A binder for this site on the DprA winged helix domain-containing protein from Rhizobiaceae faces mixed chemistry. Leucine, isoleucine and methionine side chains lie beside glutamates and glutamines, so the problem is to cover a greasy surface without stripping its polar neighbours of water and leaving them unpaired.

Target sequence: MSRFEDIEAATLERLRALKAKPEVTINLIDMGMPLNAAGYSQEDILTVLLALEQEKIIALAPGNRLLILKDLPQ

Starting minibinder, 92 residues: SDEEIVDEVAEEVKRLIDTGDPRYIRTILGIVASAQRQVSPEAAVKLLEELLEYVEKKFKEADEDDEELRSFLGRLDFMFNFILYFVELEAQ

Modelled complex:
């Protein structure tokens, strides 16, 4: 499994723990702090988030907000 | 010096922001992340605060109907705030 896939899996697991589902808004800090503590850099995490946004799974919003657009992939 | 790096990076990133081209998002991320690793946490905070101020300025100038530009600026705002949060933790 690639490093990107590892970070992606960890990010999705964190979003599930935060009860992410369509129309839910997630606070950036609640999502990012545990991932950073697990050793993933801000750049690594942002790269995954940008990929999820390109897939229309999430939207990045001003004010440290992340909007869930679709059910998370398994 | 850290000040020179901050000035040069801020100028380059602002130029890329001015394009309004979302294809530069990952380039901007890479440039800022690289600068953050090279300078003190305090200098990185200064860089990110300057870039956030610039993004806010561009939001105020942007046509409210320009969805693409506003989306681009919103993603930058998210990215810069995300990095700033962790840099501020390191500066403590």
């Amino acid at each position: 499994m690639s490093r990107f896939e590892d970070i992606e899996a960890a990010t999705l697991e964190r979003l599930r723990a935060l009860k992410a589902k369509p129309e839910v808004t997630i606070n950036l800090i609640d999502m990012g702090m545990p991932l950073n503590a697990a050793g993933y850099s801000q750049e690594d995490i942002l790269t995954v988030l940008l990929a999820l946004e390109q897939e229309k799974i999430i939207a990045l919003a001003p004010g440290n907000r992340l909007l869930i657009l679709k059910d998370l992939p398994q | 010096s850290d000040e020179e790096i901050v000035d040069e990076v801020a100028e380059e990133v602002k130029r890329l922001i001015d394009t309004g081209d979302p294809r530069y998002i990952r380039t901007i991320l890479g440039i800022v992340a690289s600068a953050q690793r090279q300078v003190s946490p305090e200098a990185a905070v200064k860089l990110l605060e300057e870039l956030l101020e610039y993004v806010e300025k561009k939001f105020k100038e942007a046509d409210e109907d320009d969805e693409e530009l506003r989306s681009f600026l919103g993603r930058l705002d998210f990215m810069f705030n995300f990095i700033l949060y962790f840099v501020e933790l390191e500066a403590q």

The binder initially meets the target through its second and fourth helices. Each variant is built on the working design, the best so far, and compared with it. Structures and binding changes alike come from a model's predictions, and none is measured.

## Variant 1

With E56→D, V87→T and A91→L on the binder, predicted affinity increases relative to the starting design. Positions 56 in helix 3 and 91 in helix 4 make no lasting target contact before or after. At 87, also in helix 4, threonine puts a hydroxyl near target Q42 but only grazes it, as valine does. The contacts do not explain the gain. All three substitutions enter the working design.

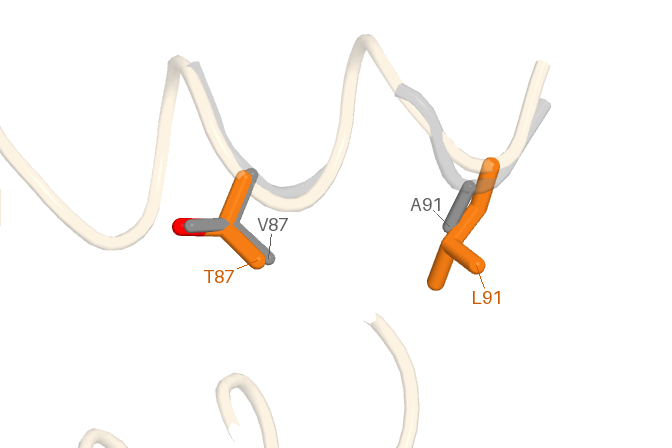
V87→T and A91→L, with old side chains gray and new ones orange; target residues, blue in the close-ups, are too distant to appear here. These views use one predicted model apiece and draw its polar contacts as dashes; the text follows the consensus of the predictions, so the two can differ.

## Variant 2

It seems that G30→K and L48→V, placed in the working design, are highly favorable to predicted binding. Position 48 in helix 3 stays off the target, and K30 in helix 2 only brushes target E43, like the glycine it replaces. Elsewhere, binder R26 settles against target L50, and binder Q36 and T87 gain hydrogen bonds to target Q42, although binder D77 loses its bond to the backbone of target G63.

Lysine suits a helix better than glycine and complements the nearby negative charge, so it may steady helix 2 against the target. L48→V could contribute too, and both are carried forward.

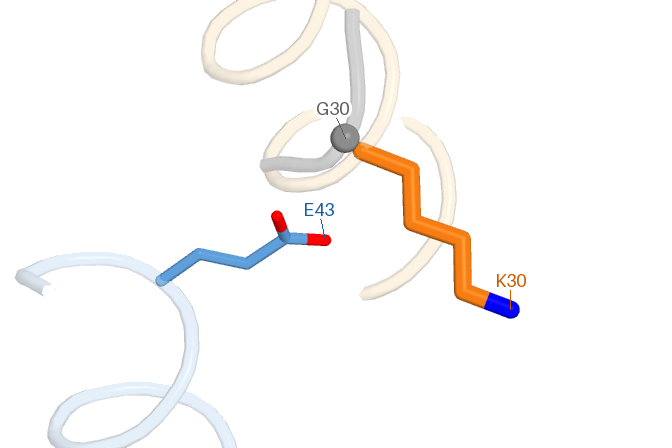
G30→K beside target E43.

## Variant 3

For R26→Y, L29→K and R75→Y, the prediction is that binding worsens sharply. In the working design, helix 2 residue R26 hydrogen-bonds to target Q54, its neighbour L29 rests on target E43 and L46, and R75 in helix 4 forms a salt bridge with target E53. The variant has no reliable placement on the target. Removing the arginines while pushing a charge against a leucine is a plausible cause, and the substitutions are dropped.

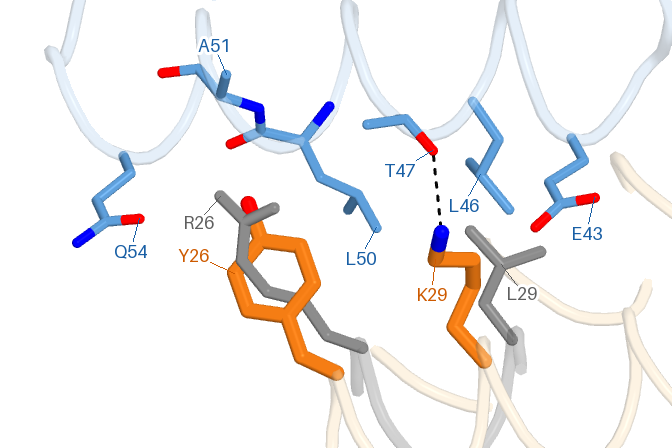
L29→K and R26→Y with target E43, L46, L50 and Q54.

## Variant 4

With K30→R and F86→L, predicted affinity falls far below that of the working design. Arginine at 30 skims target E43 much as lysine does. In helix 4, the binder's F86 ring covers target G32, M33, N36 and Q42, whereas leucine reaches only N36 and Q42. A glycine leaves a hollow on a helix surface that a broad ring may fill better, though the arginine's share of the loss is unknown. Neither is kept.

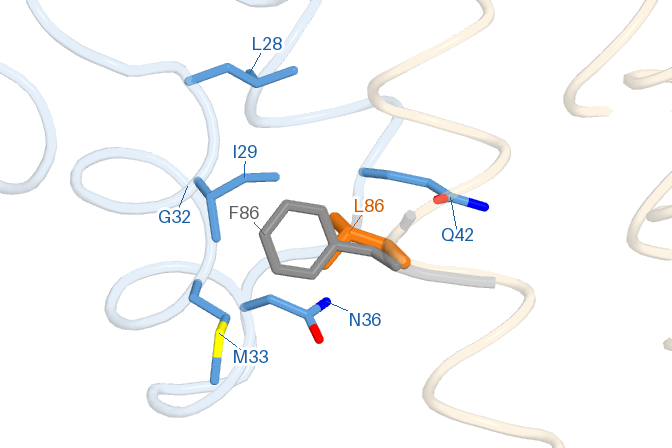
F86→L facing target G32, M33, N36 and Q42.

## Variant 5

L29→A and K30→R together appear strongly unfavorable to modelled binding. Alanine gives up the binder leucine's contacts with target E43 and L46 and just reaches target L50, while R30 has no consistent partner. Shortening position 29 probably leaves nonpolar surface uncovered, but K30→R, shared with variant 4, remains a suspect as well. The working design is unchanged.

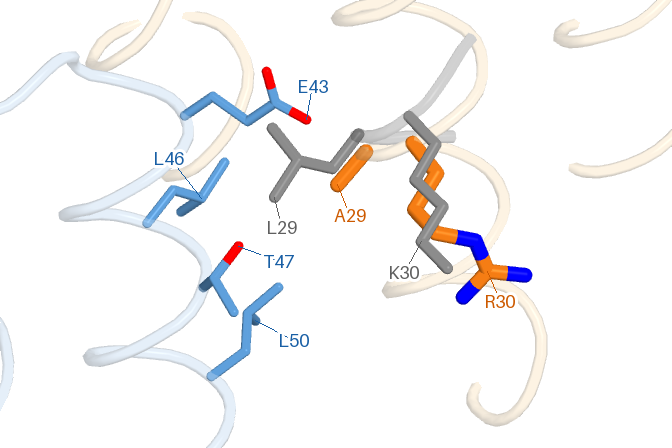
L29→A and K30→R near target E43, L46, T47 and L50.

## Variant 6

For Q36→N and F86→L, the computed consequence is that binding worsens greatly. Asparagine, a methylene shorter than glutamine, loses the hydrogen bond from binder helix 2 to target Q42. Leucine at 86 again leaves target G32 and M33, and binder L89 also parts from that methionine. A second large loss with F86→L, in different company, suggests that the ring matters. Both are set aside.

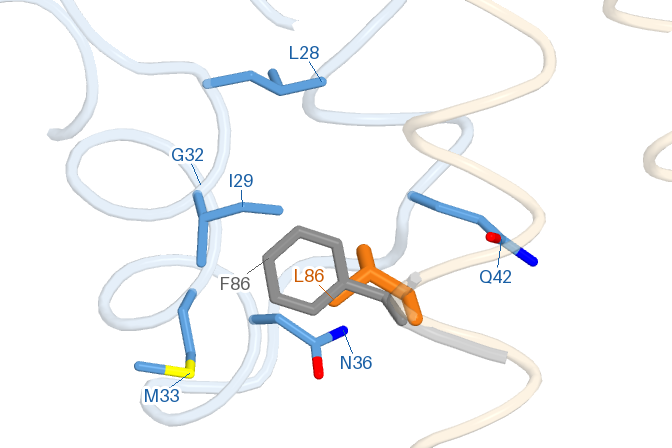
F86→L among target L28, I29, G32, M33, N36 and Q42.

## Variant 7

With R23→K and Q36→N, predicted affinity roughly matches that of the working design. Position 23 in helix 2 keeps its positive charge and stays out of the interface, while binder N36 has no steady hold on target Q42. That hydrogen bond therefore looks dispensable, which points to F86→L as the likelier cause in variant 6. Neither substitution is adopted.

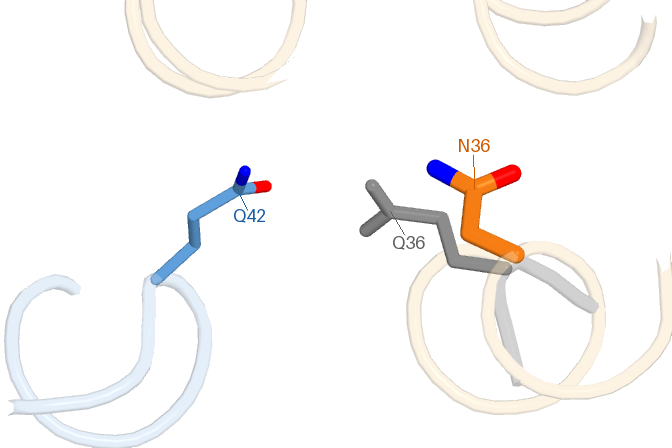
Q36→N beside target Q42.

## Variant 8

It seems that D77→T and F82→Y, both in helix 4, are very unfavorable to predicted binding. Threonine loses the aspartate's contact with target P62. Binder F82 nestles among target L28, M31, Q42, I45 and L46; tyrosine gains a hydrogen bond to Q42 but lets go of M31 and I45. Its hydroxyl may keep the ring from seating in this largely nonpolar pocket, and a new hydrogen bond need not repay lost packing. The pair is discarded.

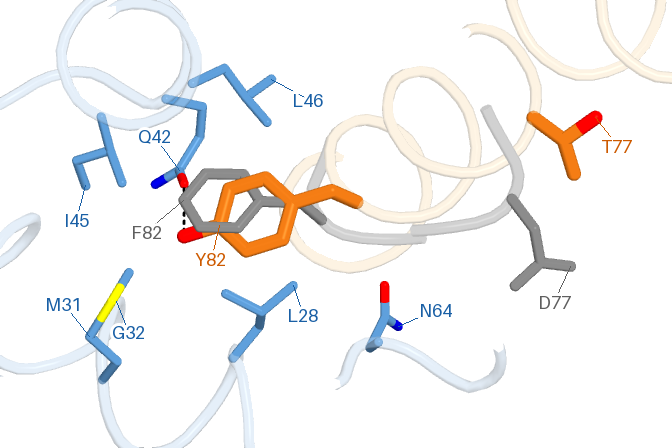
F82→Y and D77→T with target L28, M31, Q42, I45, L46 and N64.

## Variant 9

For L29→K and D77→A, the modelled result is much weaker binding. The original side chains touch target E43 and L46 from position 29 and target P62 from position 77, but the variant yields no dependable complex to compare. As in variant 3, lysine might be expected to welcome the glutamate, yet the cost of burying its charge beside target L46 may dominate. Neither change is retained.

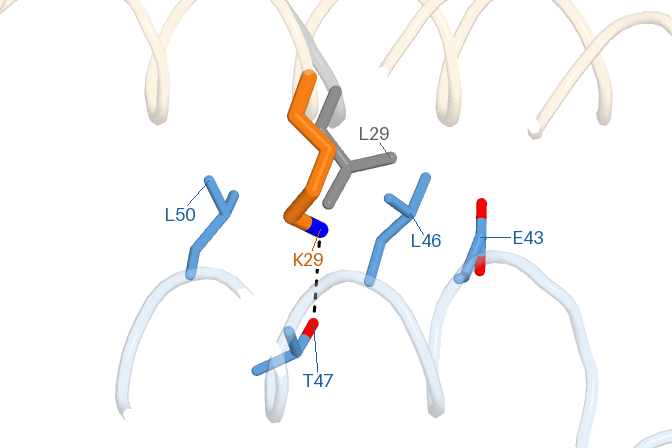
L29→K near target E43, L46, T47 and L50.

## Variant 10

With I25→W, F78→L and F86→Y, predicted affinity drops steeply. In the working design, I25 in helix 2 leans on target L50, F78 in helix 4 sits among target L28, L49, L60, N64, R65 and L66, and F86 lies over target G32 and M33. The variant cannot be positioned with confidence. Crowding at 25, a cavity at 78 or the added hydroxyl at 86 could each be responsible, and none goes forward.

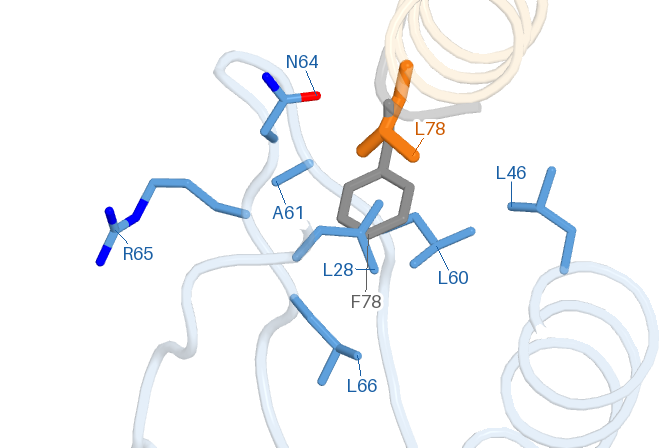
F78→L with target L28, L60, N64, R65 and L66.

## Variant 11

Placed in the working design, V6→I, A33→M and Q36→N look highly unfavorable to computed binding. Position 6 in helix 1 stays clear of the target. In helix 2, methionine keeps the alanine's contact with target E43 and extends to target Q42, which loses its hydrogen bonds from binder positions 36 and 87. Since Q36→N is tolerated in variant 7, extra bulk at 33 is the more plausible trouble. All three are dropped.

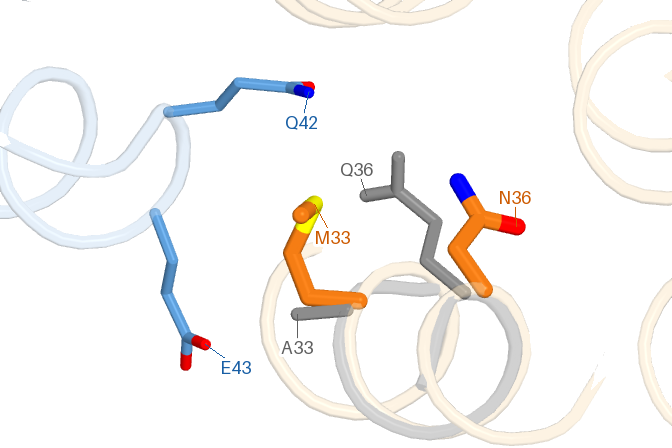
A33→M and Q36→N beside target Q42 and E43.

## Variant 12

For Q36→H and Y85→F, the prediction is that binding holds about level. Histidine trades the hydrogen bond to target Q42 for a glancing touch. In helix 4, phenylalanine lies against target I29 and M33 just as tyrosine does, suggesting that the ring does the work at 85 and the hydroxyl adds little. With no clear gain, the working design keeps Q36 and Y85.

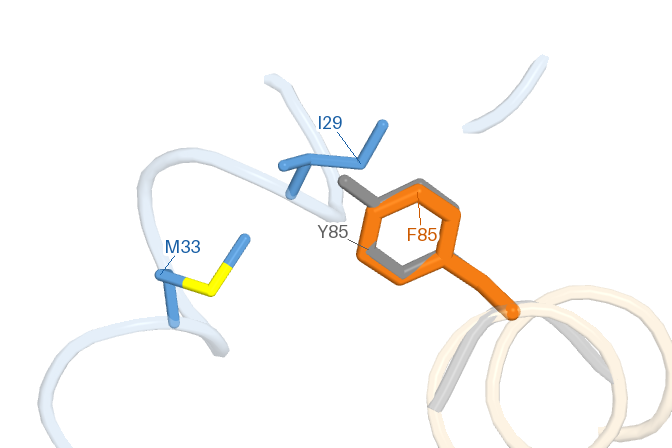
Y85→F against target I29 and M33.

## Variant 13

With A33→L and F59→L, modelled affinity decreases by a wide margin. Leucine at 33 still meets target E43, but leucine at 59 in helix 3 loses the ring's contact with target P62. Binder K30 gains a salt bridge to target E43, while binder R26, Q36 and Y85 lose their respective interactions with target L50, Q42 and M33. Bulk at 33 may again shift the fit, or the uncovered proline may matter. Neither is kept.

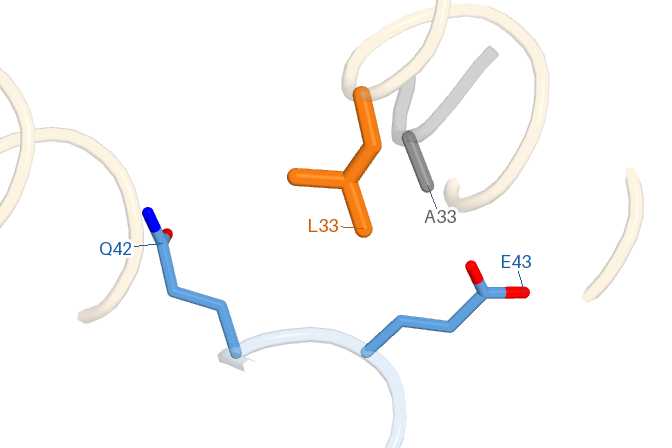
A33→L beside target Q42 and E43.

## Variant 14

It seems that I25→E, R26→I and R75→Y are severely unfavorable to predicted binding. No trustworthy arrangement emerges, so only the old contacts offer clues. Glutamate would put a charge where binder I25 covers target L50, and the other substitutions remove the arginines that pair with target Q54 and E53. The polarity is probably mismatched on both kinds of surface. The working design stands.

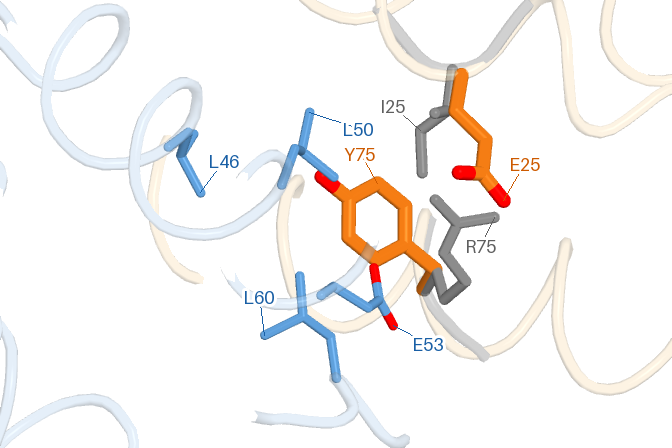
R75→Y and I25→E with target L46, L50, E53 and L60, the variant overlaid on the working design's pose.

## Variant 15

For D77→E and I83→T, computed binding worsens substantially. Glutamate preserves both the charge at 77 and the contact with target P62. Further along helix 4, I83 rests on target L46, whereas threonine meets target Q42 instead, and binder T87 loses its hydrogen bond to that glutamine. Withdrawing a nonpolar partner from the leucine seems the likelier cause, although neither change is tested alone. Both are left behind.

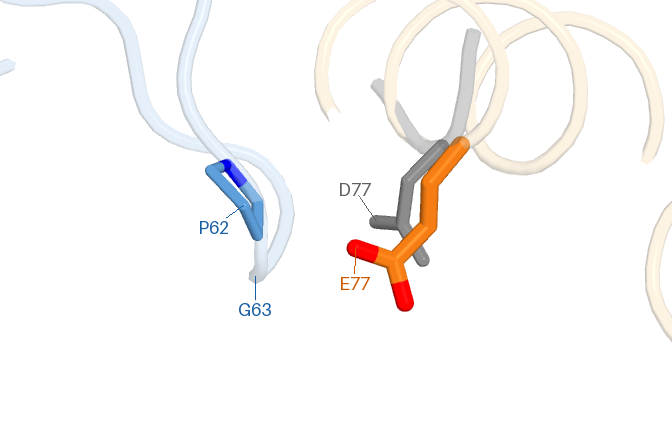
D77→E beside target P62 and G63.

## Variant 16

With I25→L, A33→K and F82→E, expected affinity is far lower than for the working design. The modelled complex is too uncertain to supply new contacts. Leucine is a mild change next to target L50, but lysine adds length where alanine meets target E43. Probably most costly, glutamate offers a charge to the pocket lined by target L28, M31, I45 and L46, which cannot replace its water. None is adopted.

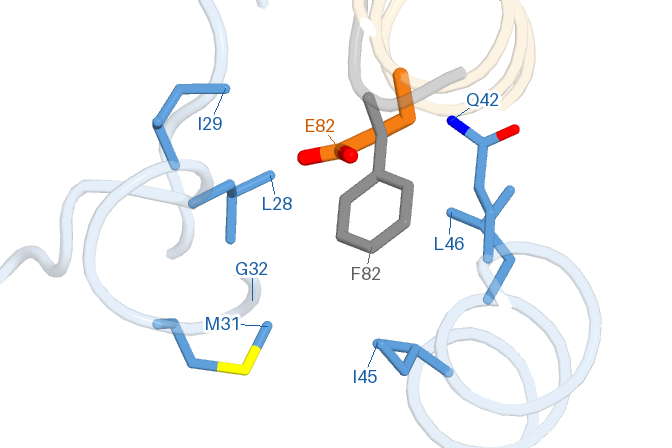
F82→E among target L28, M31, Q42, I45 and L46.

## Variant 17

A33→E, R75→Y and F78→R appear deeply unfavorable to predicted binding. The binder sits differently: position 33 moves from target E43 to a hydrogen bond with target N27, position 75 leaves target E53 and L60 for M33, and R78 merely grazes target M33 and N36. Charge repulsion at 33, the missing salt bridge at 75 and a charge in the leucine-lined pocket at 78 could all disfavor the original arrangement. The variant is set aside.

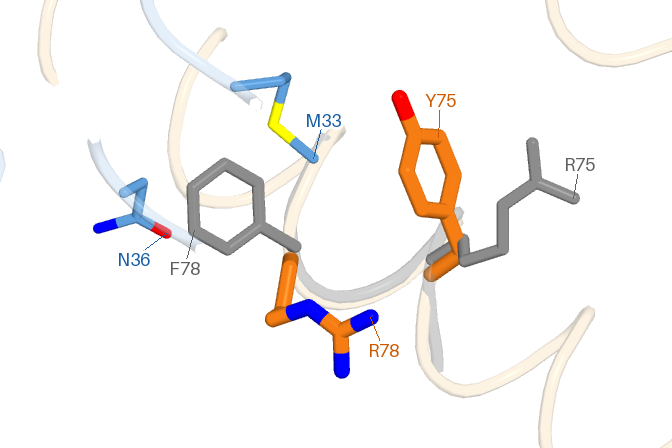
F78→R and R75→Y with target M33 and N36, the old binder overlaid on the new pose.

## Variant 18

For F78→G, F82→E and F86→N, the predicted consequence is far poorer binding. These phenylalanines occupy successive turns of binder helix 4, forming a ridge that runs from target L60 past L28 to M33. Without them, no convincing complex is found. Losing so much nonpolar surface is the likely reason, and glycine may also loosen the helix. The working design keeps its rings.

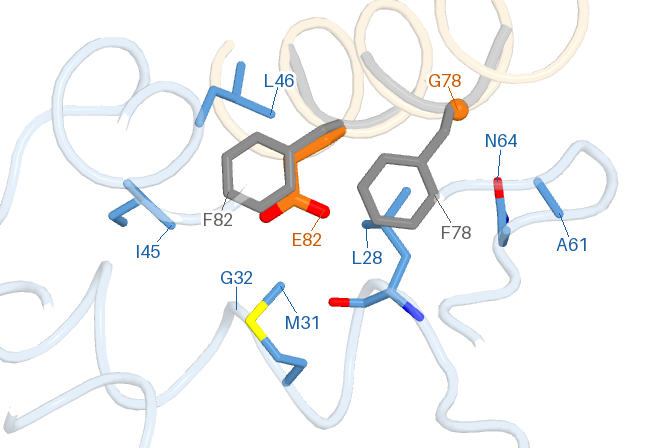
F78→G and F82→E with target L28, M31, I45, L46 and N64, the variant overlaid on the working design's pose.

## Variant 19

With Q36→N, S71→D and E88→K, predicted affinity decreases sharply. Position 36 loses its bond to target Q42, as it does without apparent cost in variant 7, and positions 71 and 88 in helix 4 have no stable target contact in either form. Binder R26, R75 and L89 slip from target L50, L60 and M33, respectively. The altered charges may act indirectly, but the contacts leave the cause unclear. These substitutions are dropped.

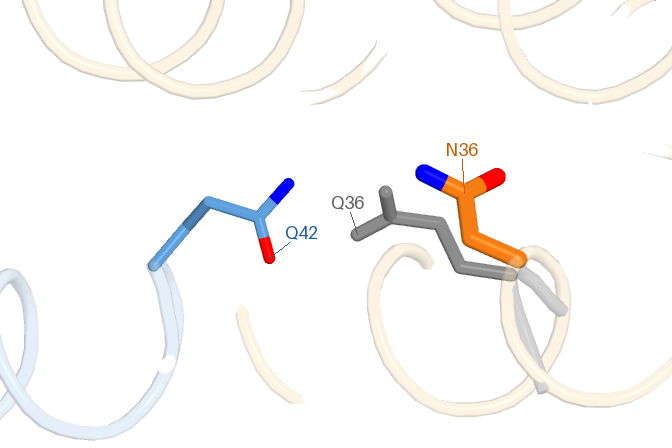
Q36→N near target Q42.

## What this target wants

The best design overall is variant 2, which carries G30→K, L48→V, E56→D, V87→T and A91→L. It is predicted to bind far better than the starting design, with a confidently modelled interface.

Final sequence: SDEEIVDEVAEEVKRLIDTGDPRYIRTILKIVASAQRQVSPEAAVKLVEELLEYVDKKFKEADEDDEELRSFLGRLDFMFNFILYFTELELQ

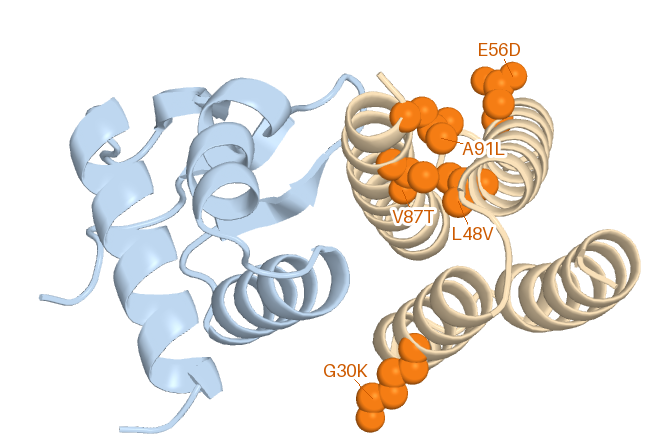
The whole final complex, with the target pale blue, the binder pale orange and the side chains that differ from the start as orange spheres.

The predictions favor a ridge of phenylalanines on binder helix 4: F78 among target L28, L49 and L60, F82 against target M31, I45 and L46, and F86 over target G32 and M33. Around it they favor aliphatic side chains, with binder I25 on target L50 and binder L29 and I83 on target L46, and a small alanine at 33. At the rim, the best design pairs binder R75 with target E53, R26 with target Q54 and the unvaried R37 with target E43. Binder position 36 appears to accept asparagine or histidine, and 85 either tyrosine or phenylalanine.

The modelled gains come from substitutions at the edge of the interface or away from it, including the replacement of a helical glycine, that leave the central side chains in place. Because substitutions always come in groups, each positional preference is an inference. Taken together, the predictions argue against shrinking the three phenylalanines or adding hydroxyls to them, enlarging position 33, removing the rim arginines, and placing charged or polar side chains on the target's nonpolar patch.